Substitutions in a minibinder against an ArsR-family regulator

The target is a DNA-binding transcriptional regulator of the ArsR family from Virgibacillus.

Target sequence: MFIYLSVDLIKYIIYYVSNGSKVPLEGGDFNITMVSKDIFHALSEPNRRYILEILASQEQLTATDIYDRFNISPPAISQHLKILREANLVRMEKKAQQRIYQLNPDAIIELEEWANHITQLWTQRFDALDKVLEAEMKKNKEGKADQYDEPE

Starting binder sequence: SAVEVLEAAFGEYERRIEAAYRIVKLFAELHGRPLSEGAKRFYRDFLEQKRRYREALRKLRELEAAQ

Predicted complex (target, then binder):
């Protein structure tokens, strides 16, 4: 185990807890590779959130049904639907000459499981960080006390 | 700096949890169902972590000022 400066030790603990012991520490700080369906990007835009609202209120809708709910162009809505489908938030089926869209409930289950997992990891991070910070704060106070009591 | 590292990491985490909570809450409301226990749990834990985050930042800044 290497001795680090107090600030560098804190960075190391955050990195170690985030990446686990199997991830190489060589090459920098928080090199976290997120393999995600980019669900958060898909939901950053208000029109895409509204599309999900209308799909939740009805079991399925055609692309035309969706276009009719907006003032923006059908090509712009089609791009939103593509982004939602690529994020696995909606399913699309072709039936005859129609594209039928519906919510994908599996995405919500996965999102909740992910959120519980990541909050548990952050609890571990704060548990470790609080211990290191508490120890470092104590050293700082004891160093000042030693100065006052130093013989000579 | 350790403050910048923590701010960047927690900031990204915060944005994602807030978005996740809004999404699961929206879907629960639209389906006429109560918010799941899992959703209540992760958001409750996140709110406590925000408190711990603010305290950790205070301590880090104090330690950095002493150096």
């Amino acid at each position: 185990m290497f001795i680090y400066l107090s600030v560098d030790l804190i960075k190391y603990i955050i990195y170690y807890v985030s990446n686990g012991s199997k991830v190489p520490l060589e090459g920098g700080d928080f090199n976290i590779t997120m393999v995600s369906k980019d669900i958060f990007h898909a939901l950053s835009e208000p029109n895409r959130r509204y599309i999900l609202e209308i799909l939740a209120s009805q079991e399925q809708l055609t692309a035309t049904d969706i276009y009719d709910r907006f003032n923006i162009s059908p090509p712009a809505i089609s791009q939103h639907l593509k982004i939602l489908r690529e994020a696995n938030l909606v399913r699309m089926e072709k039936k005859a000459q129609q594209r039928i869209y519906q919510l994908n409930p599996d995405a919500i289950i996965e999102l909740e499981e992910w959120a519980n997992h990541i909050t548990q990891l952050w609890t571990q991070r704060f548990d470790a960080l609080d211990k290191v910070l508490e120890a470092e704060m104590k050293k700082n106070k004891e160093g000042k006390a030693d100065q006052y009591d130093e013989p000579e | 700096s350790a403050v910048e590292v923590l701010e960047a990491a927690f900031g990204e985490y915060e944005r994602r949890i807030e978005a996740a909570y809004r999404i699961v809450k929206l879907f629960a409301e639209l389906h006429g169902r109560p918010l799941s226990e899992g959703a209540k749990r992760f958001y409750r834990d996140f709110l406590e972590q925000k408190r711990r985050y603010r305290e950790a930042l205070r301590k880090l800044r104090e330690l950095e000022a002493a150096q």

All structures and binding outcomes here are computed, and none has been tested by experiment.

Is binding impaired by F27M+R52A? Prediction: yes, severely. In the parent sequence, binder Phe27 rests against target Leu103 and Ile108, while binder Arg52 hydrogen-bonds to the target's Phe126 backbone and forms salt bridges with its Asp127 and Asp130. Methionine gives up the ring and alanine the charge. The variant cannot be placed reliably on the target, and either loss could be responsible.

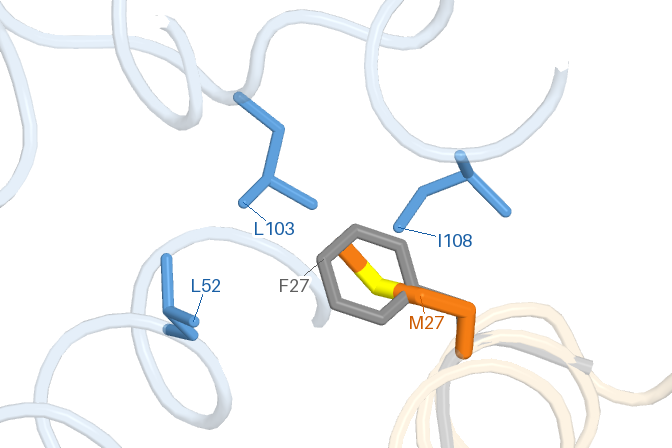
F27M, overlaid on the parent's pose near target Leu52, Leu103 and Ile108, with the old side chain gray, the new one orange and target residues blue. The close-ups each come from a single predicted structure, whose polar contacts are dashed; only those that persist from model to model count as bonds in the text.

Is binding better after A9L+A66N, or not? Prediction: not better; about the same. Binder Leu9 leans on target Trp122 as alanine did, and binder Asn66 turns a glancing touch on target Asn140 into packing. The extra bulk brings no evident benefit.

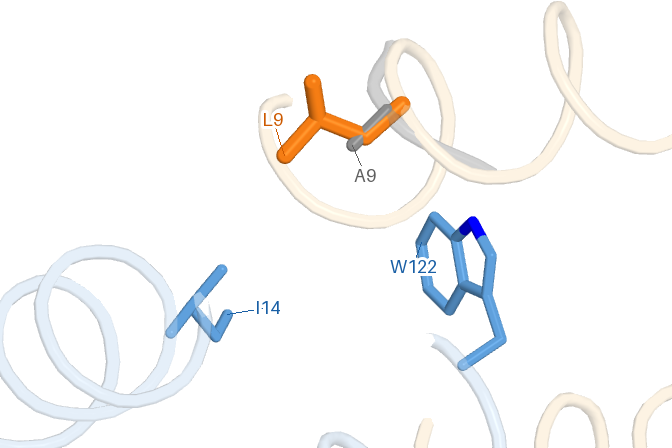
A9L beside target Ile14 and Trp122.

Would ordering D45K+Q49V give me a better binder than I have now? Prediction: no, an equivalent one. Binder position 45 only grazes the target with either charge. Binder Val49 cannot make glutamine's hydrogen bonds to target Thr119 and Thr123, but still meets target Phe126. A new hydrogen bond from binder Tyr13 to target Thr119 may compensate.

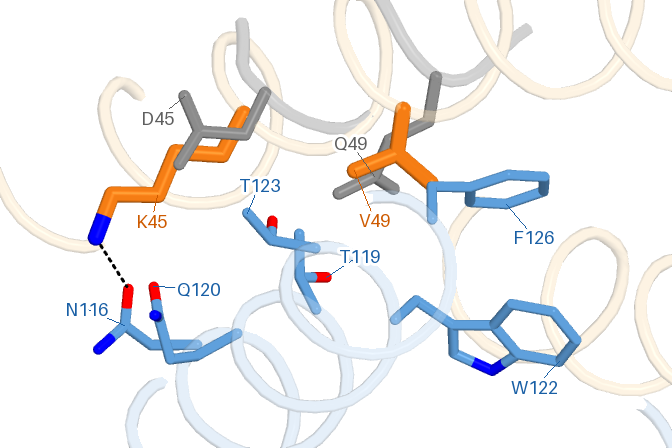
Q49V and D45K near target Asn116, Thr119, Thr123 and Phe126.

Is binding impaired by Y53F+A66G? Prediction: no, it is preserved. Binder Phe53 lies against target Phe126 just as tyrosine did, so the hydroxyl appears dispensable. Binder Gly66 gives up only a faint contact with target Asn140.

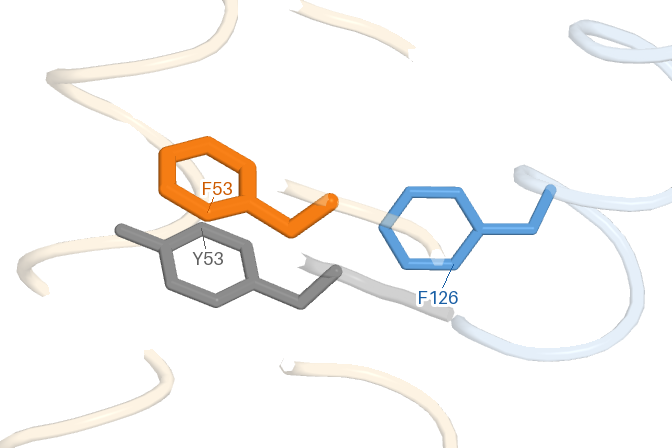
Y53F beside target Phe126.

Is binding better after R22K+L63I, or not? Prediction: essentially unchanged. Binder Arg22 sits near the like charge of target Arg49, whereas lysine has no stable partner. Binder Ile63 keeps leucine's contacts with target Glu136 and Met137 and adds Leu133. Both substitutions conserve the chemistry, which fits the outcome.

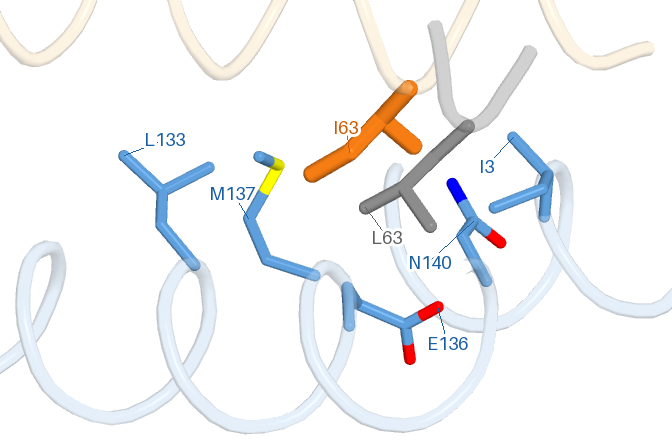
L63I near target Leu133, Glu136 and Met137.

Would ordering Q49T+L63R give me a better binder? Prediction: no, a comparable one. Binder Thr49 keeps target Phe126 but loses glutamine's hydrogen bonds, and binder Tyr13 again bonds to target Thr119. Binder Arg63 trades contact with target Met137 for Leu133 and a salt bridge to Glu136. Gains and losses may cancel.

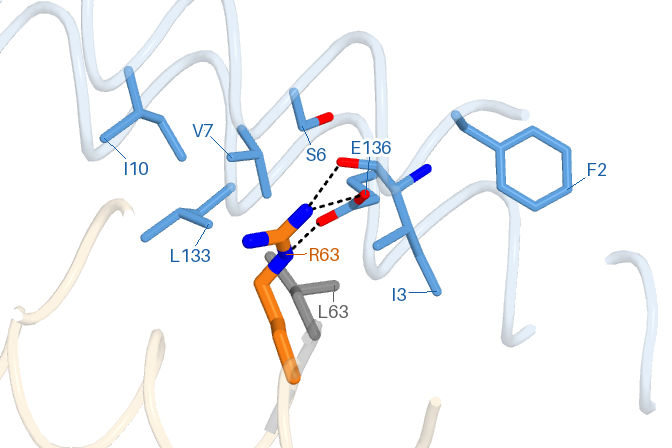
L63R near target Leu133 and Glu136.

Is binding impaired by A9Q+L60I? Prediction: no, it holds. The polar binder Gln9 only brushes target Trp122, where alanine packed. Binder Ile60 retains target Leu133 but lets go of Ile10. Neither lost contact seems essential.

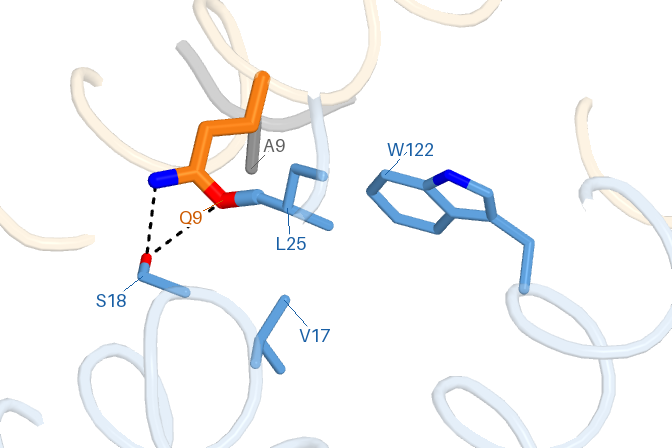
A9Q near target Val17, Ser18 and Trp122.

Is binding better after L6M+L63Y, or not? Prediction: not better; much the same. Binder Met6 exchanges target Leu129 for the rings of Trp122 and Phe126. Binder Tyr63 stays on target Glu136, leaves Met137 and hydrogen-bonds to the target's Leu5 backbone. Position 63 evidently accepts very different side chains. The starting design remains the parent sequence.

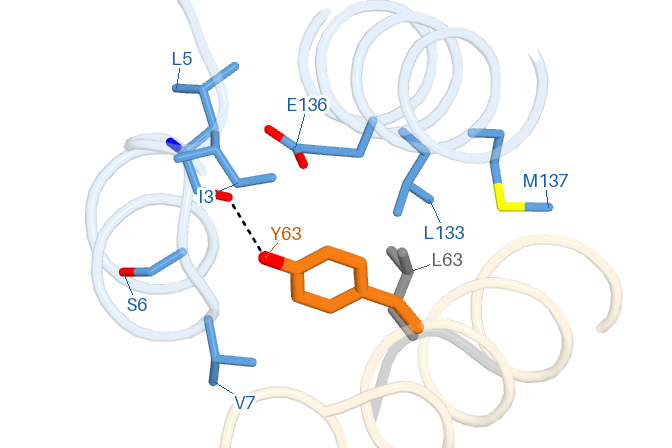
L63Y near target Leu5, Glu136 and Met137.

Would ordering I23M+Q49N give me a better binder? Prediction: yes, a better one. Binder Met23 keeps isoleucine's contacts with target Leu43 and Leu111 and also reaches Leu52 and Ile108, as suits a longer, flexible chain in a hydrophobic patch. Binder Asn49 preserves glutamine's hydrogen bonds to target Thr119 and Thr123 and its packing against Trp122 and Phe126. Binder Tyr13 also gains its bond to target Thr119. Fuller packing is a plausible cause, but the substitutions cannot be credited separately. Both enter the parent sequence.

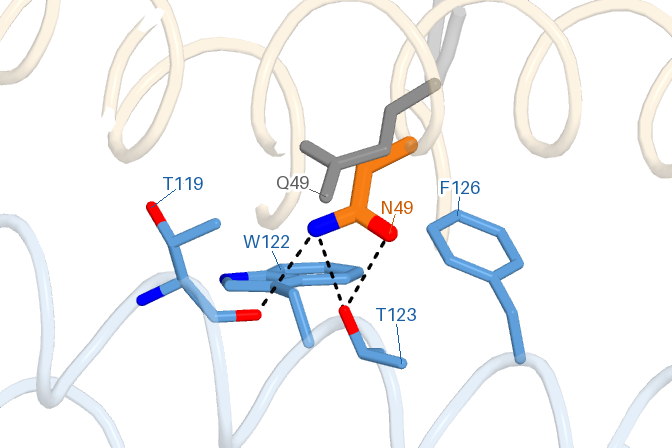
Q49N among target Thr119, Trp122, Thr123 and Phe126.

Is binding impaired by M23I+N49D? Prediction: yes, it is impaired. Back at isoleucine, binder position 23 loses target Leu52 and Ile108. Binder Asp49 still bonds to target Thr123 but not to the Thr119 backbone, consistent with a carboxylate being unable to donate a hydrogen bond. Valine and threonine lost that bond harmlessly, so the reduced packing, or a negative charge beside the target's aromatic rings, may matter more.

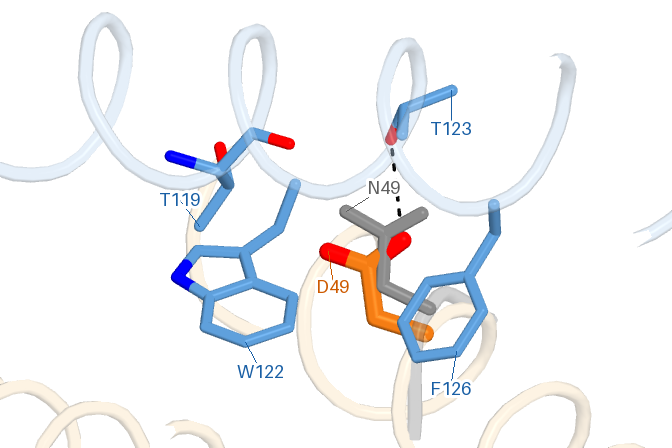
N49D among target Thr119, Trp122, Thr123 and Phe126.

Is binding better after F27L+E62K, or not? Prediction: no, it is worse. Binder Phe27 spans target Leu103, Pro105 and Ile108, whereas leucine reaches only Ile108. Binder position 62 meets target Met137 with either charge. Losing the broad ring is the likelier explanation, though the charge reversal may contribute.

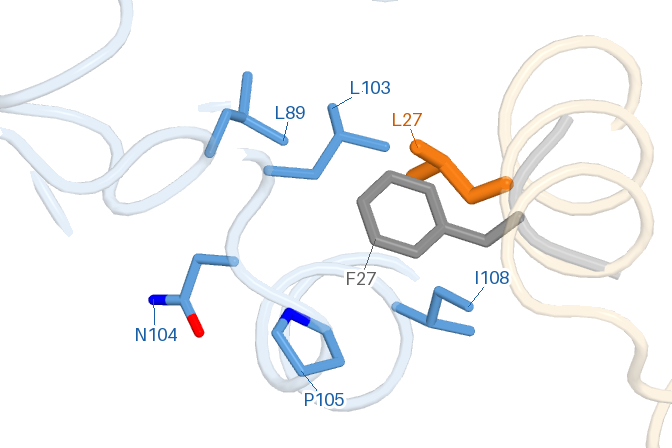
F27L near target Leu103, Pro105 and Ile108.

Would ordering A20I+L30R give me a better binder? Prediction: yes, an improved one. Binder Ile20 adds target Leu43 and Ala115 to alanine's partners, Leu111 and Trp114, filling out a hydrophobic site. Binder Leu30 simply rested on target Ala56; arginine hydrogen-bonds to the target backbone at Leu55, Ala56 and Gln58, where a helix ends and typically leaves carbonyls free. The binder also shifts, with its Arg16 now bonding to the target's Phe40 backbone and its Met23 leaving target Leu43. Either substitution could drive the gain, and both join the parent sequence.

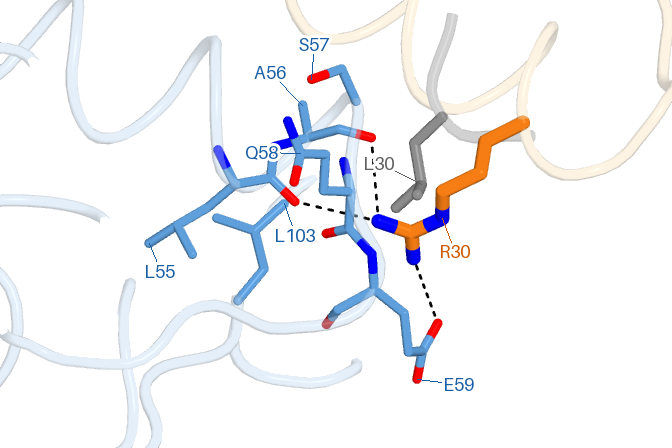
L30R beside target Leu55, Ala56, Ser57 and Gln58.

Is binding impaired by A9G+F46L? Prediction: no, it is maintained. Binder Gly9 loses alanine's packing against target Ile14 and only skims Trp122. Binder position 46 hardly reaches target Thr119 with either side chain. Both positions look peripheral.

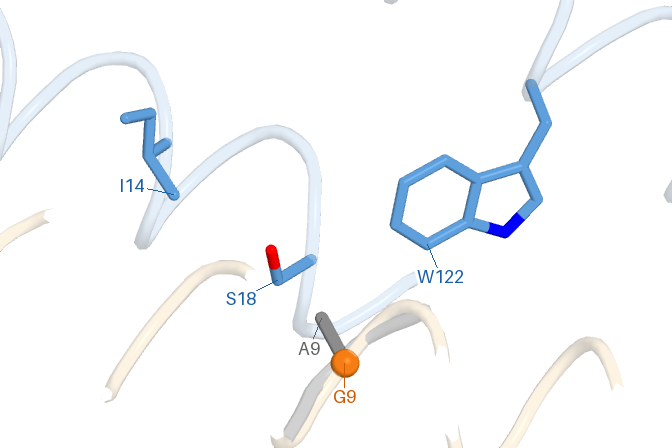
A9G near target Ile14, Ser18 and Trp122.

Is binding better after M23I+N49H, or not? Prediction: not better; about level. In the shifted pose, binder Met23 lies against target Arg49, Leu52 and Glu53, and isoleucine swaps Arg49 for Leu111. Binder His49 loses the bond to target Thr119 but keeps Trp122 and Phe126 and bonds to both the backbone and side chain of Thr123. Methionine is apparently not essential in this setting.

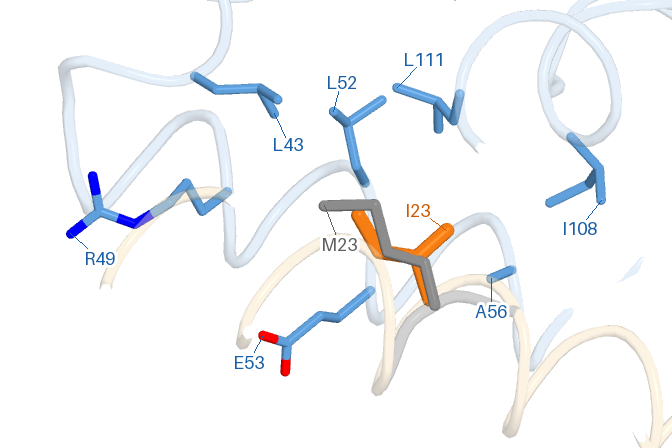
M23I among target Arg49, Leu52, Glu53 and Leu111.

Would ordering L26V+L60A give me a better binder? Prediction: no, an equivalent one. Binder Val26 loses target Glu53 but still covers Ala56 and Ser57. Binder Ala60 keeps just a trace of leucine's contact with target Leu133. Smaller nonpolar side chains seem sufficient at both positions.

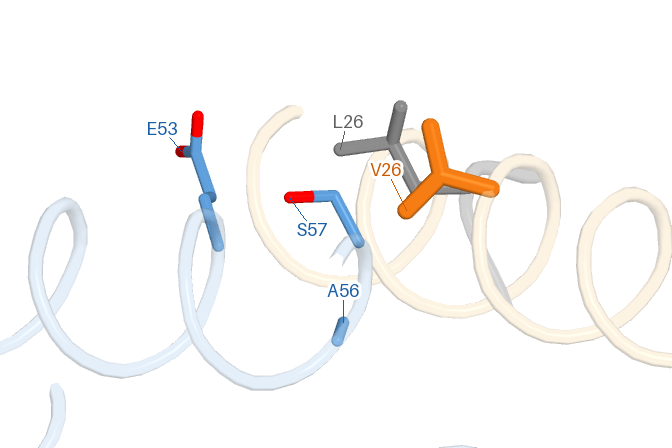
L26V beside target Glu53, Ala56 and Ser57.

Is binding impaired by I20H+R41T? Prediction: yes, greatly. Binder His20 meets the same target residues as isoleucine, Leu43, Leu111, Trp114 and Ala115, and even hydrogen-bonds to the Leu111 backbone. Binder position 41 scarcely touches target Asn116 before or after. The contacts alone do not explain the drop; one inference is that burying a polar ring in this hydrophobic site costs more than the bond repays.

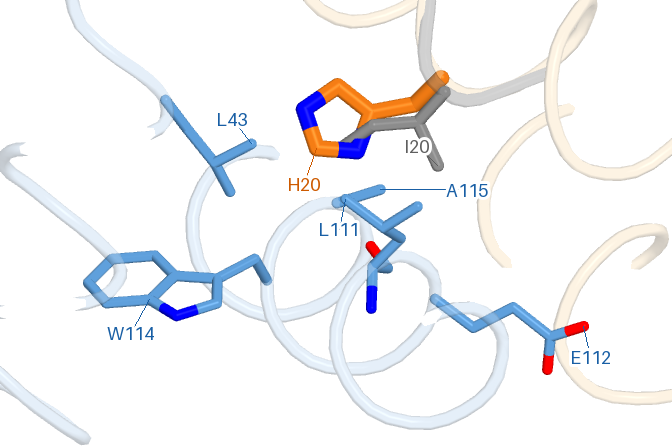
I20H among target Leu43, Leu111, Trp114 and Ala115.

Is binding better after V24E+R30K, or not? Prediction: no real change. Binder Val24 made only light contact, while glutamate presses against the like charge of target Glu112. Binder Lys30 loses arginine's bonds to target Leu55 and Ala56 but keeps the one to the Gln58 backbone. A long, positive hydrogen-bond donor may be enough there.

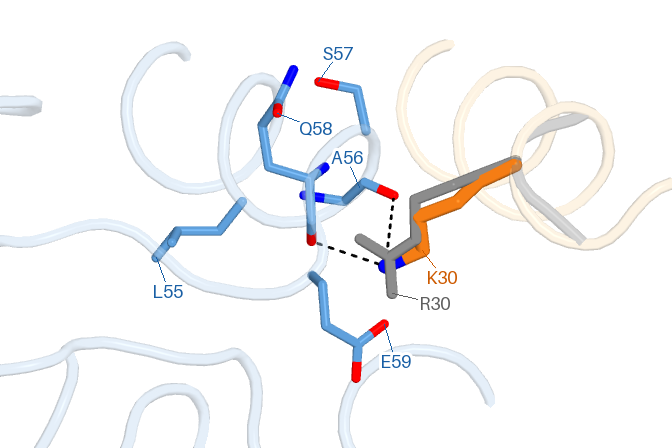
R30K beside target Leu55, Ala56, Ser57 and Gln58.

Would ordering A19R+L26N give me a better binder? Prediction: no, a far worse one. Binder Ala19 fits against target Arg49; arginine brings a like charge to that spot, despite forming a salt bridge with target Glu53. Binder Asn26 loses leucine's packing on target Glu53 and nearly withdraws from Ala56 and Ser57. Binder Arg16 also loses its bond to target Phe40. Repulsion and lost nonpolar cover could both contribute.

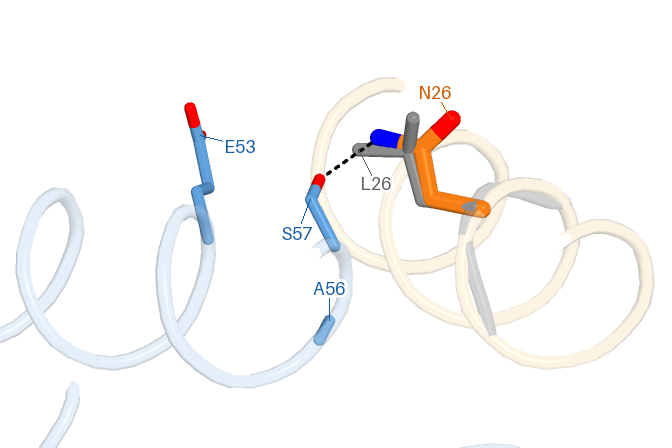
L26N beside target Glu53, Ala56 and Ser57.

The best design overall carries A20I+I23M+L30R+Q49N. It is predicted to bind far better than the starting design, with a confidently modelled interface.

Final binder sequence: SAVEVLEAAFGEYERRIEAIYRMVKLFAERHGRPLSEGAKRFYRDFLENKRRYREALRKLRELEAAQ

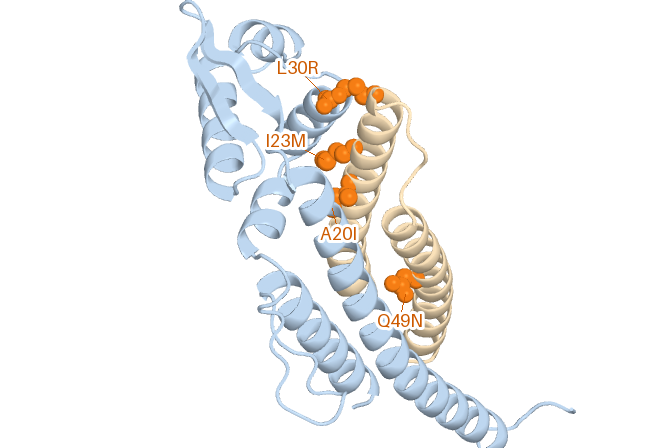
The final complex, with the target pale blue, the binder pale orange and side chains that differ from the start as orange spheres.

So what does this target want from a binder? The predictions, all from paired substitutions, favor a nonpolar face on the binder's first helix: isoleucine at 20 against target Leu43, Leu111, Trp114 and Ala115, methionine or isoleucine at 23, leucine or valine at 26, and phenylalanine at 27 against target Ile108. At binder position 30 they favor arginine or lysine, reaching the target backbone around Gln58.

Around target Trp122 and Phe126, the modelled interface rests on binder Phe10 and Tyr13, which were never varied, an aromatic ring at 53, and an uncharged residue at 49, asparagine in the best design. Binder Arg52 appears worth keeping for target Asp127 and Asp130. Binder positions 9, 60, 63 and 66 look forgiving.

The predictions argue for avoiding polar residues at binder positions 20 and 26, loss of the ring at 27, aspartate at 49, and arginine at 19, next to target Arg49.